# Fitting an antibody to a charged face of a monooxygenase

A surface that mixes acids with bases is awkward to bind, because a charge that attracts one side chain may repel its neighbor. The antibiotic biosynthesis monooxygenase from Peptoniphilaceae presents such a site, largely helical, with glutamates, lysines and arginines beside a few nonpolar residues.

Target sequence: MFLFNRKIFKEEDYKKALELIEELVKKSQAEKGCIVYKAFRDIDNKYGLCIYEEWDSKESLEAHQSTEHFKRIVPQISEIAYERSPLYRFEDLD

Starting antibody Fv: VH: EVKLVESGGGLVKPGGSLKLSCAASGFTLNKYNMSWVRQTPEKRLEWVATIYYEGDSVYSLDSVKGRFTFFRDNARNTLYLQMSSLRSEDTAMYFCSRDEDKYSMDYWGQGTLVTVSS VL: DVLMTQTPLSLPVGLGDQASISCRSSQSVENDYGNTLLEWYLQKPGQSPKLLIYKASNRVSGVPDRFSGSGSGTDFTLKISRVEAEDLGVYYCFQIVTIRYTFGGGTKLEIK

Backbone model:
């Protein structure tokens, strides 16, 4: 299961967003069933950050949302996000 | 067997201070996020704060920031709320609650009454 | 902050009747993963609140199946298919999608 989202932050919030996302990435990568958890700069938007996720199952993705780091960090990121994309979800073509 | 017991409430003047306690039993406090919720005399419920067990992070109402301090003592299995600069609008029954893994406050104490009156 | 508006404020019912309680949020309570972070609590007289429903529609273990939650986005409903005396009290909706959680104003379910 593959996921992608993009968030844009105001200049004054960008440093805080990077700190929150860095901790979220590190702790999410340590979860059972996490295949990929990685953040990217948006080349075309100075204060845009993207997160790509890959989970081995729907159960692992559900467990992710119950973790302490998710519950603590994700709402803080959402609070300071100026714009947000949907969470795009994908499966293999095969 | 999960039990939460609040104490430390009482009558206090505006501008005064109180320290509330929430004694936990039947579970280990250091493995759960904990919350304070208050109920006004009009029976409205208001979430006050969540105290995360990782890094002792606290998120709270803006109206109590700078006046309420939240901390836990894992050795005593007890959560604390230090209140200062109390206002009449802080009058409420104060509950502590435990976060259940699935998203919610699954166990609540009986509450302790704080009355702020001149 | 997210304003949660409940209607009605008071709901008199006869035992065995269906009851329906509405909760409307000032903004979506869906997280980015499509989960609706809305809960329902019951506070019986003289007791602390008790969680009944999480994620808008999931009953907590031990909650009778006559309770059902539904809705999405900003409009939510709690239904009780056959009201029993033990169901009386005040019902609160509650959102946990933002960093400052908020309750609805409450709906008192009472006999009449």
């Amino acid at each position: 299961m593959f996921l992608f989202n993009r968030k844009i932050f105001k200049e004054e919030d960008y440093k805080k967003a990077l700190e929150l996302i860095e901790e979220l990435v590190k702790k999410s990568q340590a979860e059972k069933g996490c295949i990929v958890y990685k953040a990217f700069r948006d080349i075309d938007n100075k204060y845009g950050l993207c997160i790509y996720e890959e989970w081995d199952s729907k159960e692992s993705l559900e467990a992710h949302q119950s973790t302490e780091h998710f519950k603590r960090i994700v709402p803080q990121i959402s609070e300071i996000a100026y714009e947000r994309s949907p969470l795009y979800r994908f499966e293999d073509l095969d | 067997e999960v039990k939460l017991v609040e104490s430390g409430g009482g009558l206090v003047k505006p501008g005064g201070s109180l320290k509330l306690s929430c004694a936990a039993s039947g579970f280990t406090l250091n493995k759960y996020n904990m919350s304070w919720v208050r109920q006004t005399p009009e029976k409205r419920l208001e979430w006050v704060a969540t105290i995360y067990y990782e890094g002792d992070s606290v998120y709270s109402l803006d109206s109590v920031k700078g006046r309420f301090t939240f901390f836990r003592d894992n050795a005593r299995n007890t959560l604390y709320l230090q209140m200062s600069s109390l206002r009449s609008e802080d009058t409420a029954m104060y509950f502590c609650s435990r976060d259940e893994d699935k998203y919610s406050m699954d166990y609540w104490g009986q509450g302790t009454l704080v009355t702020v009156s001149s | 902050d997210v304003l949660m508006t409940q209607t009605p404020l008071s709901l008199p019912v006869g035992l065995g009747d269906q009851a329906s309680i509405s909760c409307r949020s000032s903004q979506s309570v869906e997280n980015d993963y499509g989960n609706t972070l809305l809960e329902w609590y019951l506070q019986k007289p003289g007791q602390s609140p008790k969680l009944l429903i999480y994620k808008a529609s999931n009953r907590v273990s031990g909650v009778p199946d006559r309770f059902s939650g539904s809705g999405s986005g900003t409009d939510f409903t709690l239904k009780i298919s056959r009201v029993e005396a033990e169901d009386l009290g005040v019902y609160y909706c509650f959102q946990i999608v933002t960093i400052r959680y908020t309750f609805g104003g409450g709906t008192k379910l009472e006999i009449k």

Every structure and outcome here comes from computation, with no binding measured. Numbering is sequential along each chain. Antibody residues are labeled heavy or light, and all others belong to the target. Each design is compared with its parent, the best design up to that point.

## 1. Light Asp32 and Ile99

Mutating light Asp32 to His and light Ile99 to Val is predicted to be very harmful. In the parent, light Asp32 forms a salt bridge with target Lys7, while light Ile99 rests against Pro75, Gln76 and Glu79. Losing the charge or shortening the nonpolar side chain could each matter, but the variant cannot be placed reliably.

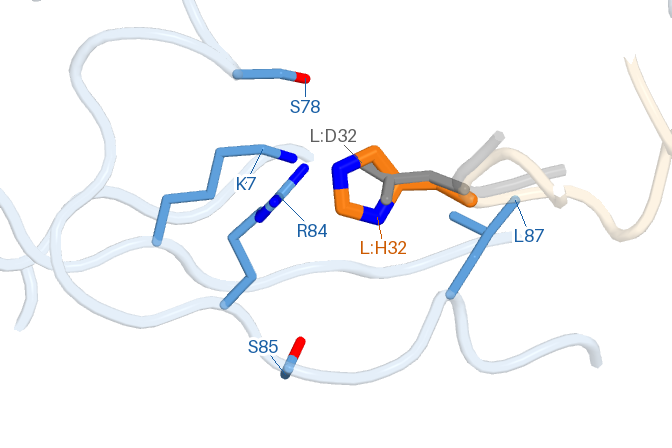
Light Asp32 to His, overlaid on the parent's pose near target Lys7 and Arg84, with the old side chain gray, the new orange and target residues blue. Throughout, dashed lines are the polar contacts of just the one model drawn; the text goes by what most predictions agree on, which may be fewer bonds.

## 2. Light Tyr33 and Asn35

With light Tyr33 to Arg and light Asn35 to Ile, the design ranks far worse, and its binding mode is uncertain. The tyrosine lies among target Leu3, Leu61, Gln65, Phe70 and Leu87 and hydrogen-bonds to Glu53; the asparagine hydrogen-bonds to Gln65. Arginine probably suits this greasy patch poorly, and isoleucine offers no polar group, though their effects are not separated.

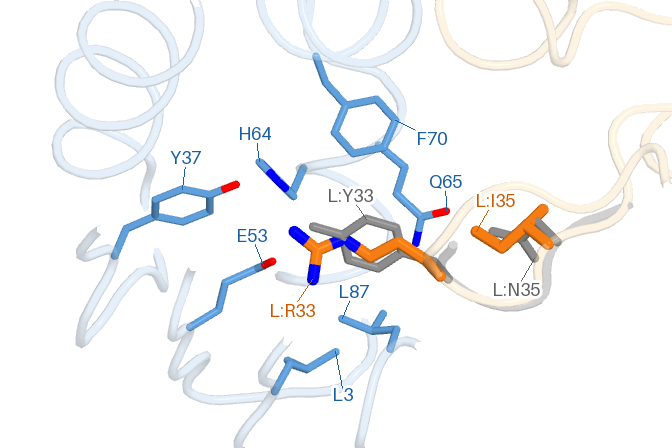
Light Tyr33 to Arg and Asn35 to Ile, overlaid on the parent's pose near target Glu53, Gln65 and Phe70.

## 3. Heavy Asn33 and Tyr52

Combining heavy Asn33 to Arg with heavy Tyr52 to Phe is predicted to destabilize the complex severely. The asparagine grazes target Glu68 and Lys71, and the tyrosine leans on Arg72. No dependable arrangement emerges, so crowding by arginine and loss of the hydroxyl both remain possible causes.

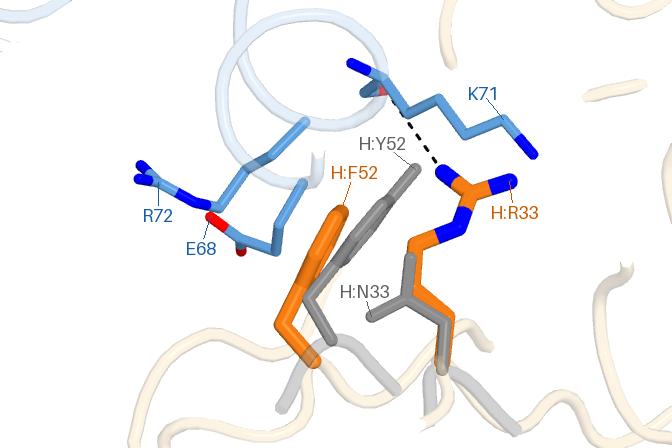
Heavy Asn33 to Arg and Tyr52 to Phe, with target Glu68, Lys71 and Arg72.

## 4. Heavy Tyr103

Heavy Tyr103 to Gln is predicted to be harmless. The ring only brushes target Lys71 and glutamine makes no lasting contact, suggesting that this side chain contributes little. The parent stays.

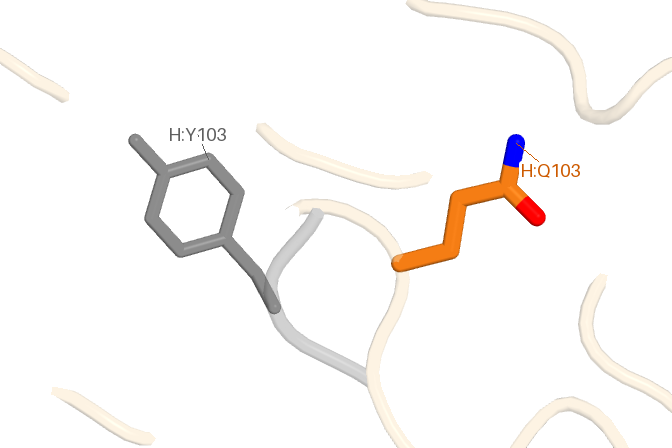
Heavy Tyr103 to Gln, with the parent overlaid on the new pose and no target residue close enough to draw.

## 5. Heavy Asn33

Heavy Asn33 to Tyr underperforms badly in silico, leaving no trustworthy model of the complex. Since arginine here also accompanies a failure, the space beside target Glu68 and Lys71 may be too tight for large side chains.

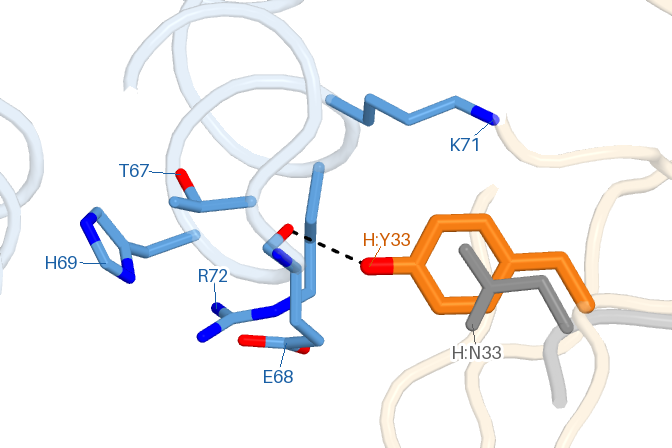
Heavy Asn33 to Tyr, with target Glu68, Lys71 and Arg72.

## 6. Heavy Asn33

Mutating heavy Asn33 to Ser leaves the ranking essentially unchanged. Serine keeps a faint contact with target Glu68 but not Lys71, while light Tyr33 gains a backbone hydrogen bond to Arg89. The amide appears dispensable, but the mutation is not retained.

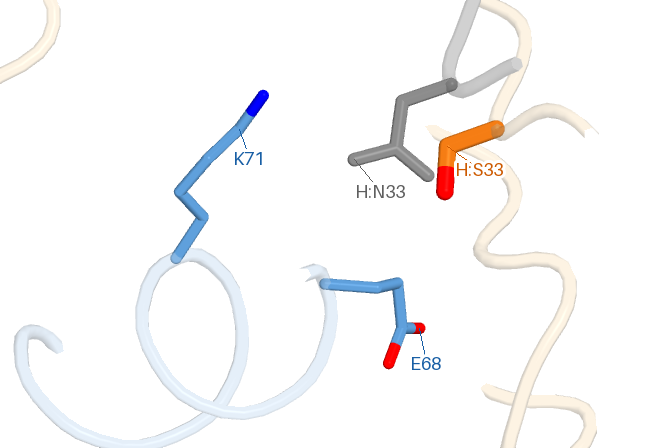
Heavy Asn33 to Ser, with target Glu68 and Lys71.

## 7. Heavy Lys102

Heavy Lys102 to Glu is predicted to be neutral. Lysine has no persistent partner and glutamate merely skims target Ser66, which may explain why reversing the charge matters so little. The starting design remains the parent.

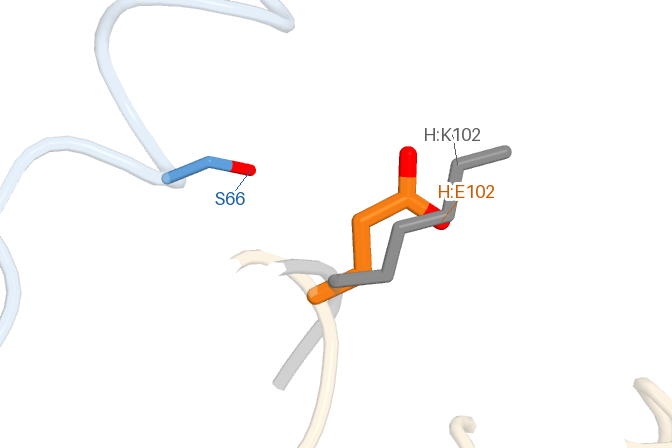
Heavy Lys102 to Glu, with target Ser66.

## 8. Heavy Ser57 and Tyr103

Heavy Ser57 to Arg, together with heavy Tyr103 to Gln, is predicted to weaken binding greatly. The docking becomes uncertain, and because the glutamine is tolerated alone, suspicion falls on the arginine. It replaces a small residue touching target Arg72, plausibly adding both bulk and repulsion.

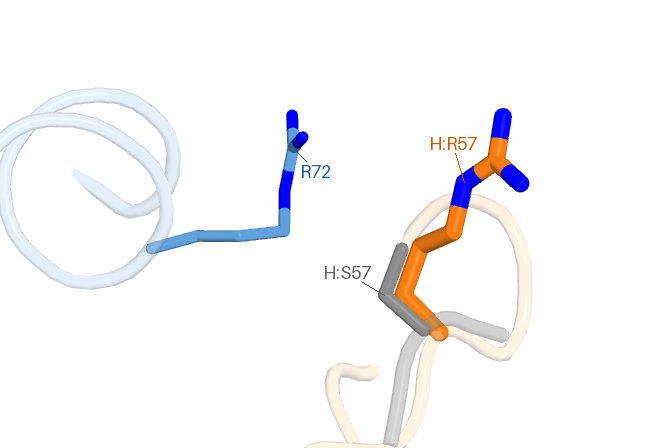
Heavy Ser57 to Arg, overlaid on the parent's pose beside target Arg72.

## 9. Heavy Asn30 and Gly55

Heavy Asn30 to Ser with heavy Gly55 to Asp ranks better, and both are carried forward. Heavy position 30 makes no sustained contact before or after. Unlike glycine, the aspartate reaches target Arg72 and forms a salt bridge, despite nearby Glu23 and Glu68. That is a plausible source of the gain, though neither mutation is tested alone.

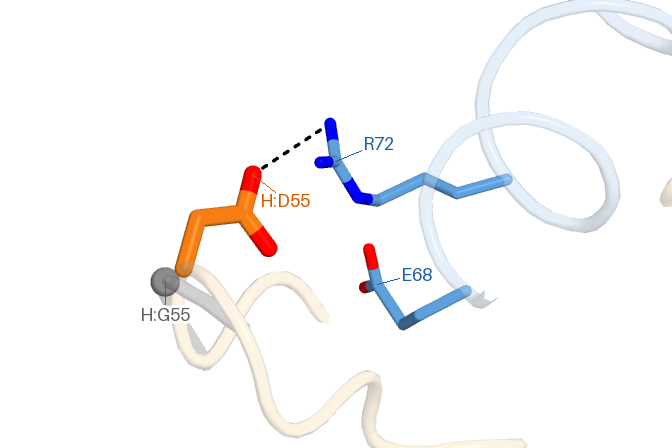
Heavy Gly55 to Asp, with target Glu68 and Arg72.

## 10. Heavy Tyr53

Heavy Tyr53 to Gly is predicted to be harmful and is discarded. Close contact with target Glu68 dwindles, heavy Tyr52 leaves Lys71, and heavy Tyr59 leaves Arg72. A new hydrogen bond from heavy Glu54 to the His69 backbone apparently cannot compensate, so the ring may help seat the whole loop.

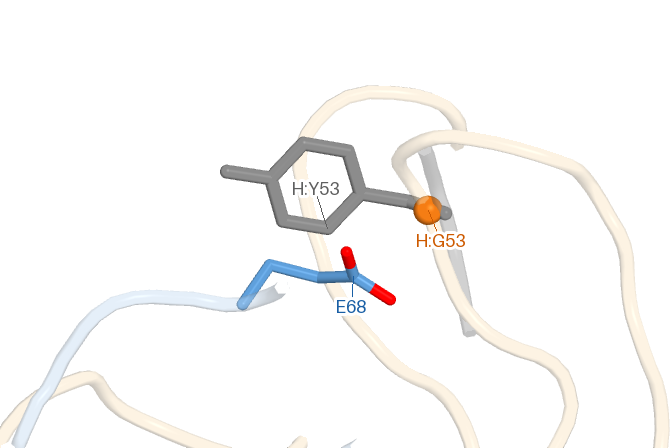
Heavy Tyr53 to Gly, with target Glu68.

## 11. Heavy Tyr59

Heavy Tyr59 to Thr ranks about level with the parent, which stays. Threonine gives up contact with target Arg72 and Gln76, including the hydrogen bond to Gln76. Among other shifts, heavy Asp99 loses its salt bridge to Lys71, while light Ile99 gains contact with Glu79. The contacts do not explain why the losses cost so little.

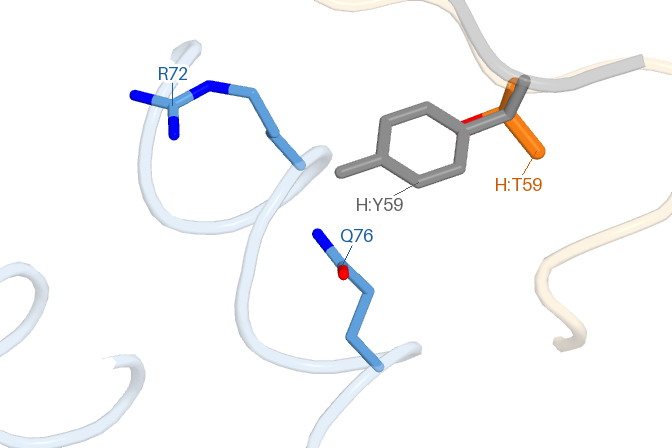
Heavy Tyr59 to Thr, with target Arg72 and Gln76.

## 12. Light Val97

Light Val97 to Ile outperforms the parent in silico and is kept. Both side chains only graze target Pro75, while heavy Tyr52 loses contact with Lys71 and light Tyr33 sits less closely against Glu53. Nothing in these contacts accounts for the gain.

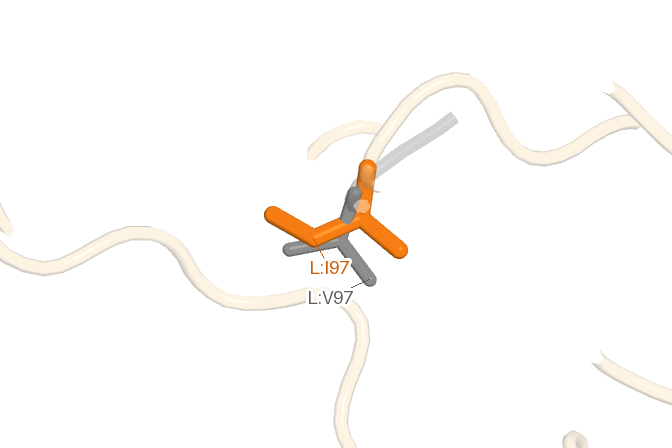
Light Val97 to Ile, with no target residue close enough to draw.

## 13. Heavy Asp55

Lengthening heavy Asp55 to Glu is predicted to strengthen binding, giving a new parent. The salt bridge moves from target Arg72 to Lys27, and the acid escapes Glu68 while remaining near Glu23. Heavy Tyr52 also regains Lys71. The extra methylene may preserve an ion pair with less repulsion.

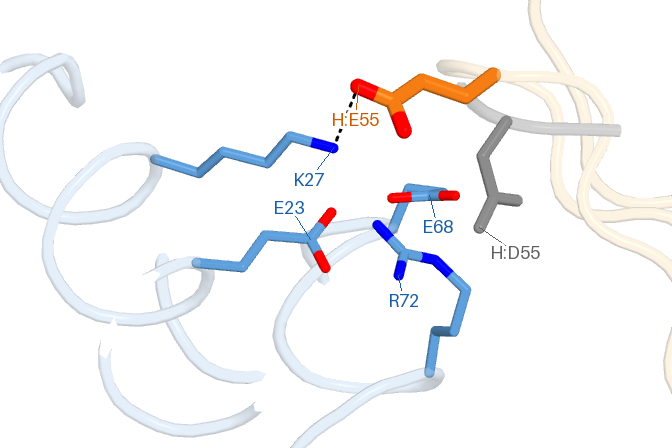
Heavy Asp55 to Glu, with target Glu23, Lys27, Glu68 and Arg72.

## 14. Heavy Asn33 and Tyr59

Heavy Asn33 to Ile plus heavy Tyr59 to Trp is predicted to be helpful, and both are adopted. Isoleucine nestles against target Glu68 and Lys71, perhaps filling a gap too small for tyrosine or arginine. Tryptophan covers Gln76 but gives up the hydrogen bond and the Arg72 contact. Nearby, heavy Tyr53 gains a backbone hydrogen bond to Glu68, heavy Glu54 meets His69 and heavy Glu55 meets Arg72. Credit cannot be divided between the mutations.

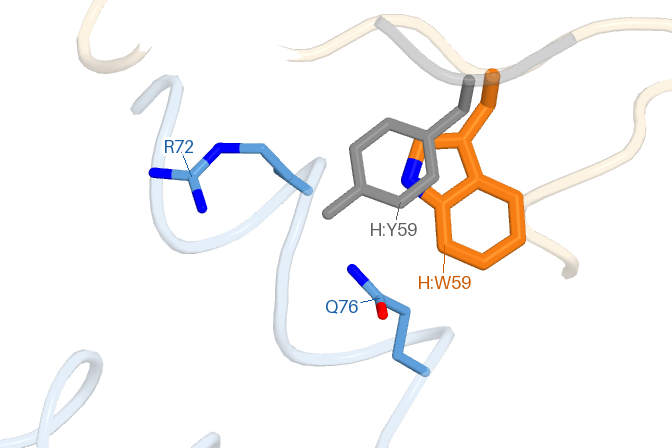
Heavy Tyr59 to Trp, with target Arg72 and Gln76.

## 15. Heavy Asp99 and light Tyr33

Pairing heavy Asp99 to Ser with light Tyr33 to Met ranks far worse and is rejected. Serine cannot keep the salt bridge to target Lys71, and methionine lacks both the ring and the hydroxyl that bonds to Glu53. With no reliable placement, either could be responsible, although design 11 tolerates losing that bridge.

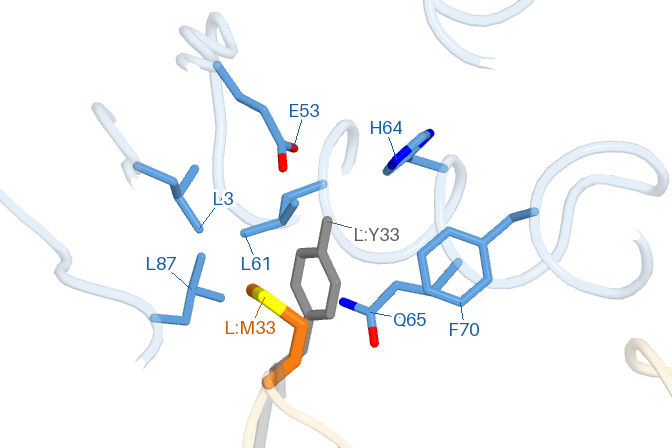
Light Tyr33 to Met, overlaid on the parent's pose near target Glu53, Leu61 and Phe70.

## What the target asks of a binder

Design 14 is the best overall, ranking far above the start with a confidently predicted interface. It carries heavy Ser30, Ile33, Glu55 and Trp59 and light Ile97.

Final sequence: VH: EVKLVESGGGLVKPGGSLKLSCAASGFTLSKYIMSWVRQTPEKRLEWVATIYYEEDSVWSLDSVKGRFTFFRDNARNTLYLQMSSLRSEDTAMYFCSRDEDKYSMDYWGQGTLVTVSS VL: DVLMTQTPLSLPVGLGDQASISCRSSQSVENDYGNTLLEWYLQKPGQSPKLLIYKASNRVSGVPDRFSGSGSGTDFTLKISRVEAEDLGVYYCFQIITIRYTFGGGTKLEIK

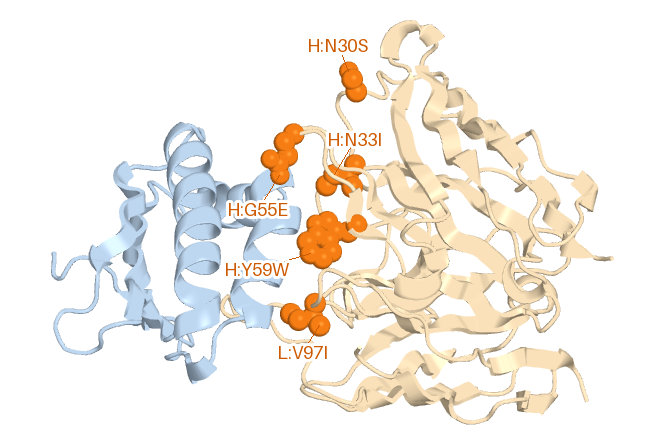
The final complex, with the target pale blue, the antibody pale orange and side chains that differ from the start as orange spheres.

Against target Glu68, Lys71 and Arg72, the predictions favor aromatic rings at heavy 52 and 53, a compact side chain such as isoleucine at heavy 33, and glutamate at heavy 55. In the final model, heavy Glu54 holds the salt bridge to Lys27, and heavy Asp99 pairs with Lys71 beside backbone hydrogen bonds from the same loop. Heavy 59, 102 and 103 appear permissive.

They also favor keeping light Tyr33 in the nonpolar patch, light Asn35 at Gln65, and the salt bridges of light Asp32, Lys55 and Arg100 with target Lys7, Glu62 and Glu79, although none is tested singly. Light Ile97 is preferred for unclear reasons. The models argue against large residues at heavy 33, glycine at heavy 53 and, probably, arginine at heavy 57 beside the target's own Arg72.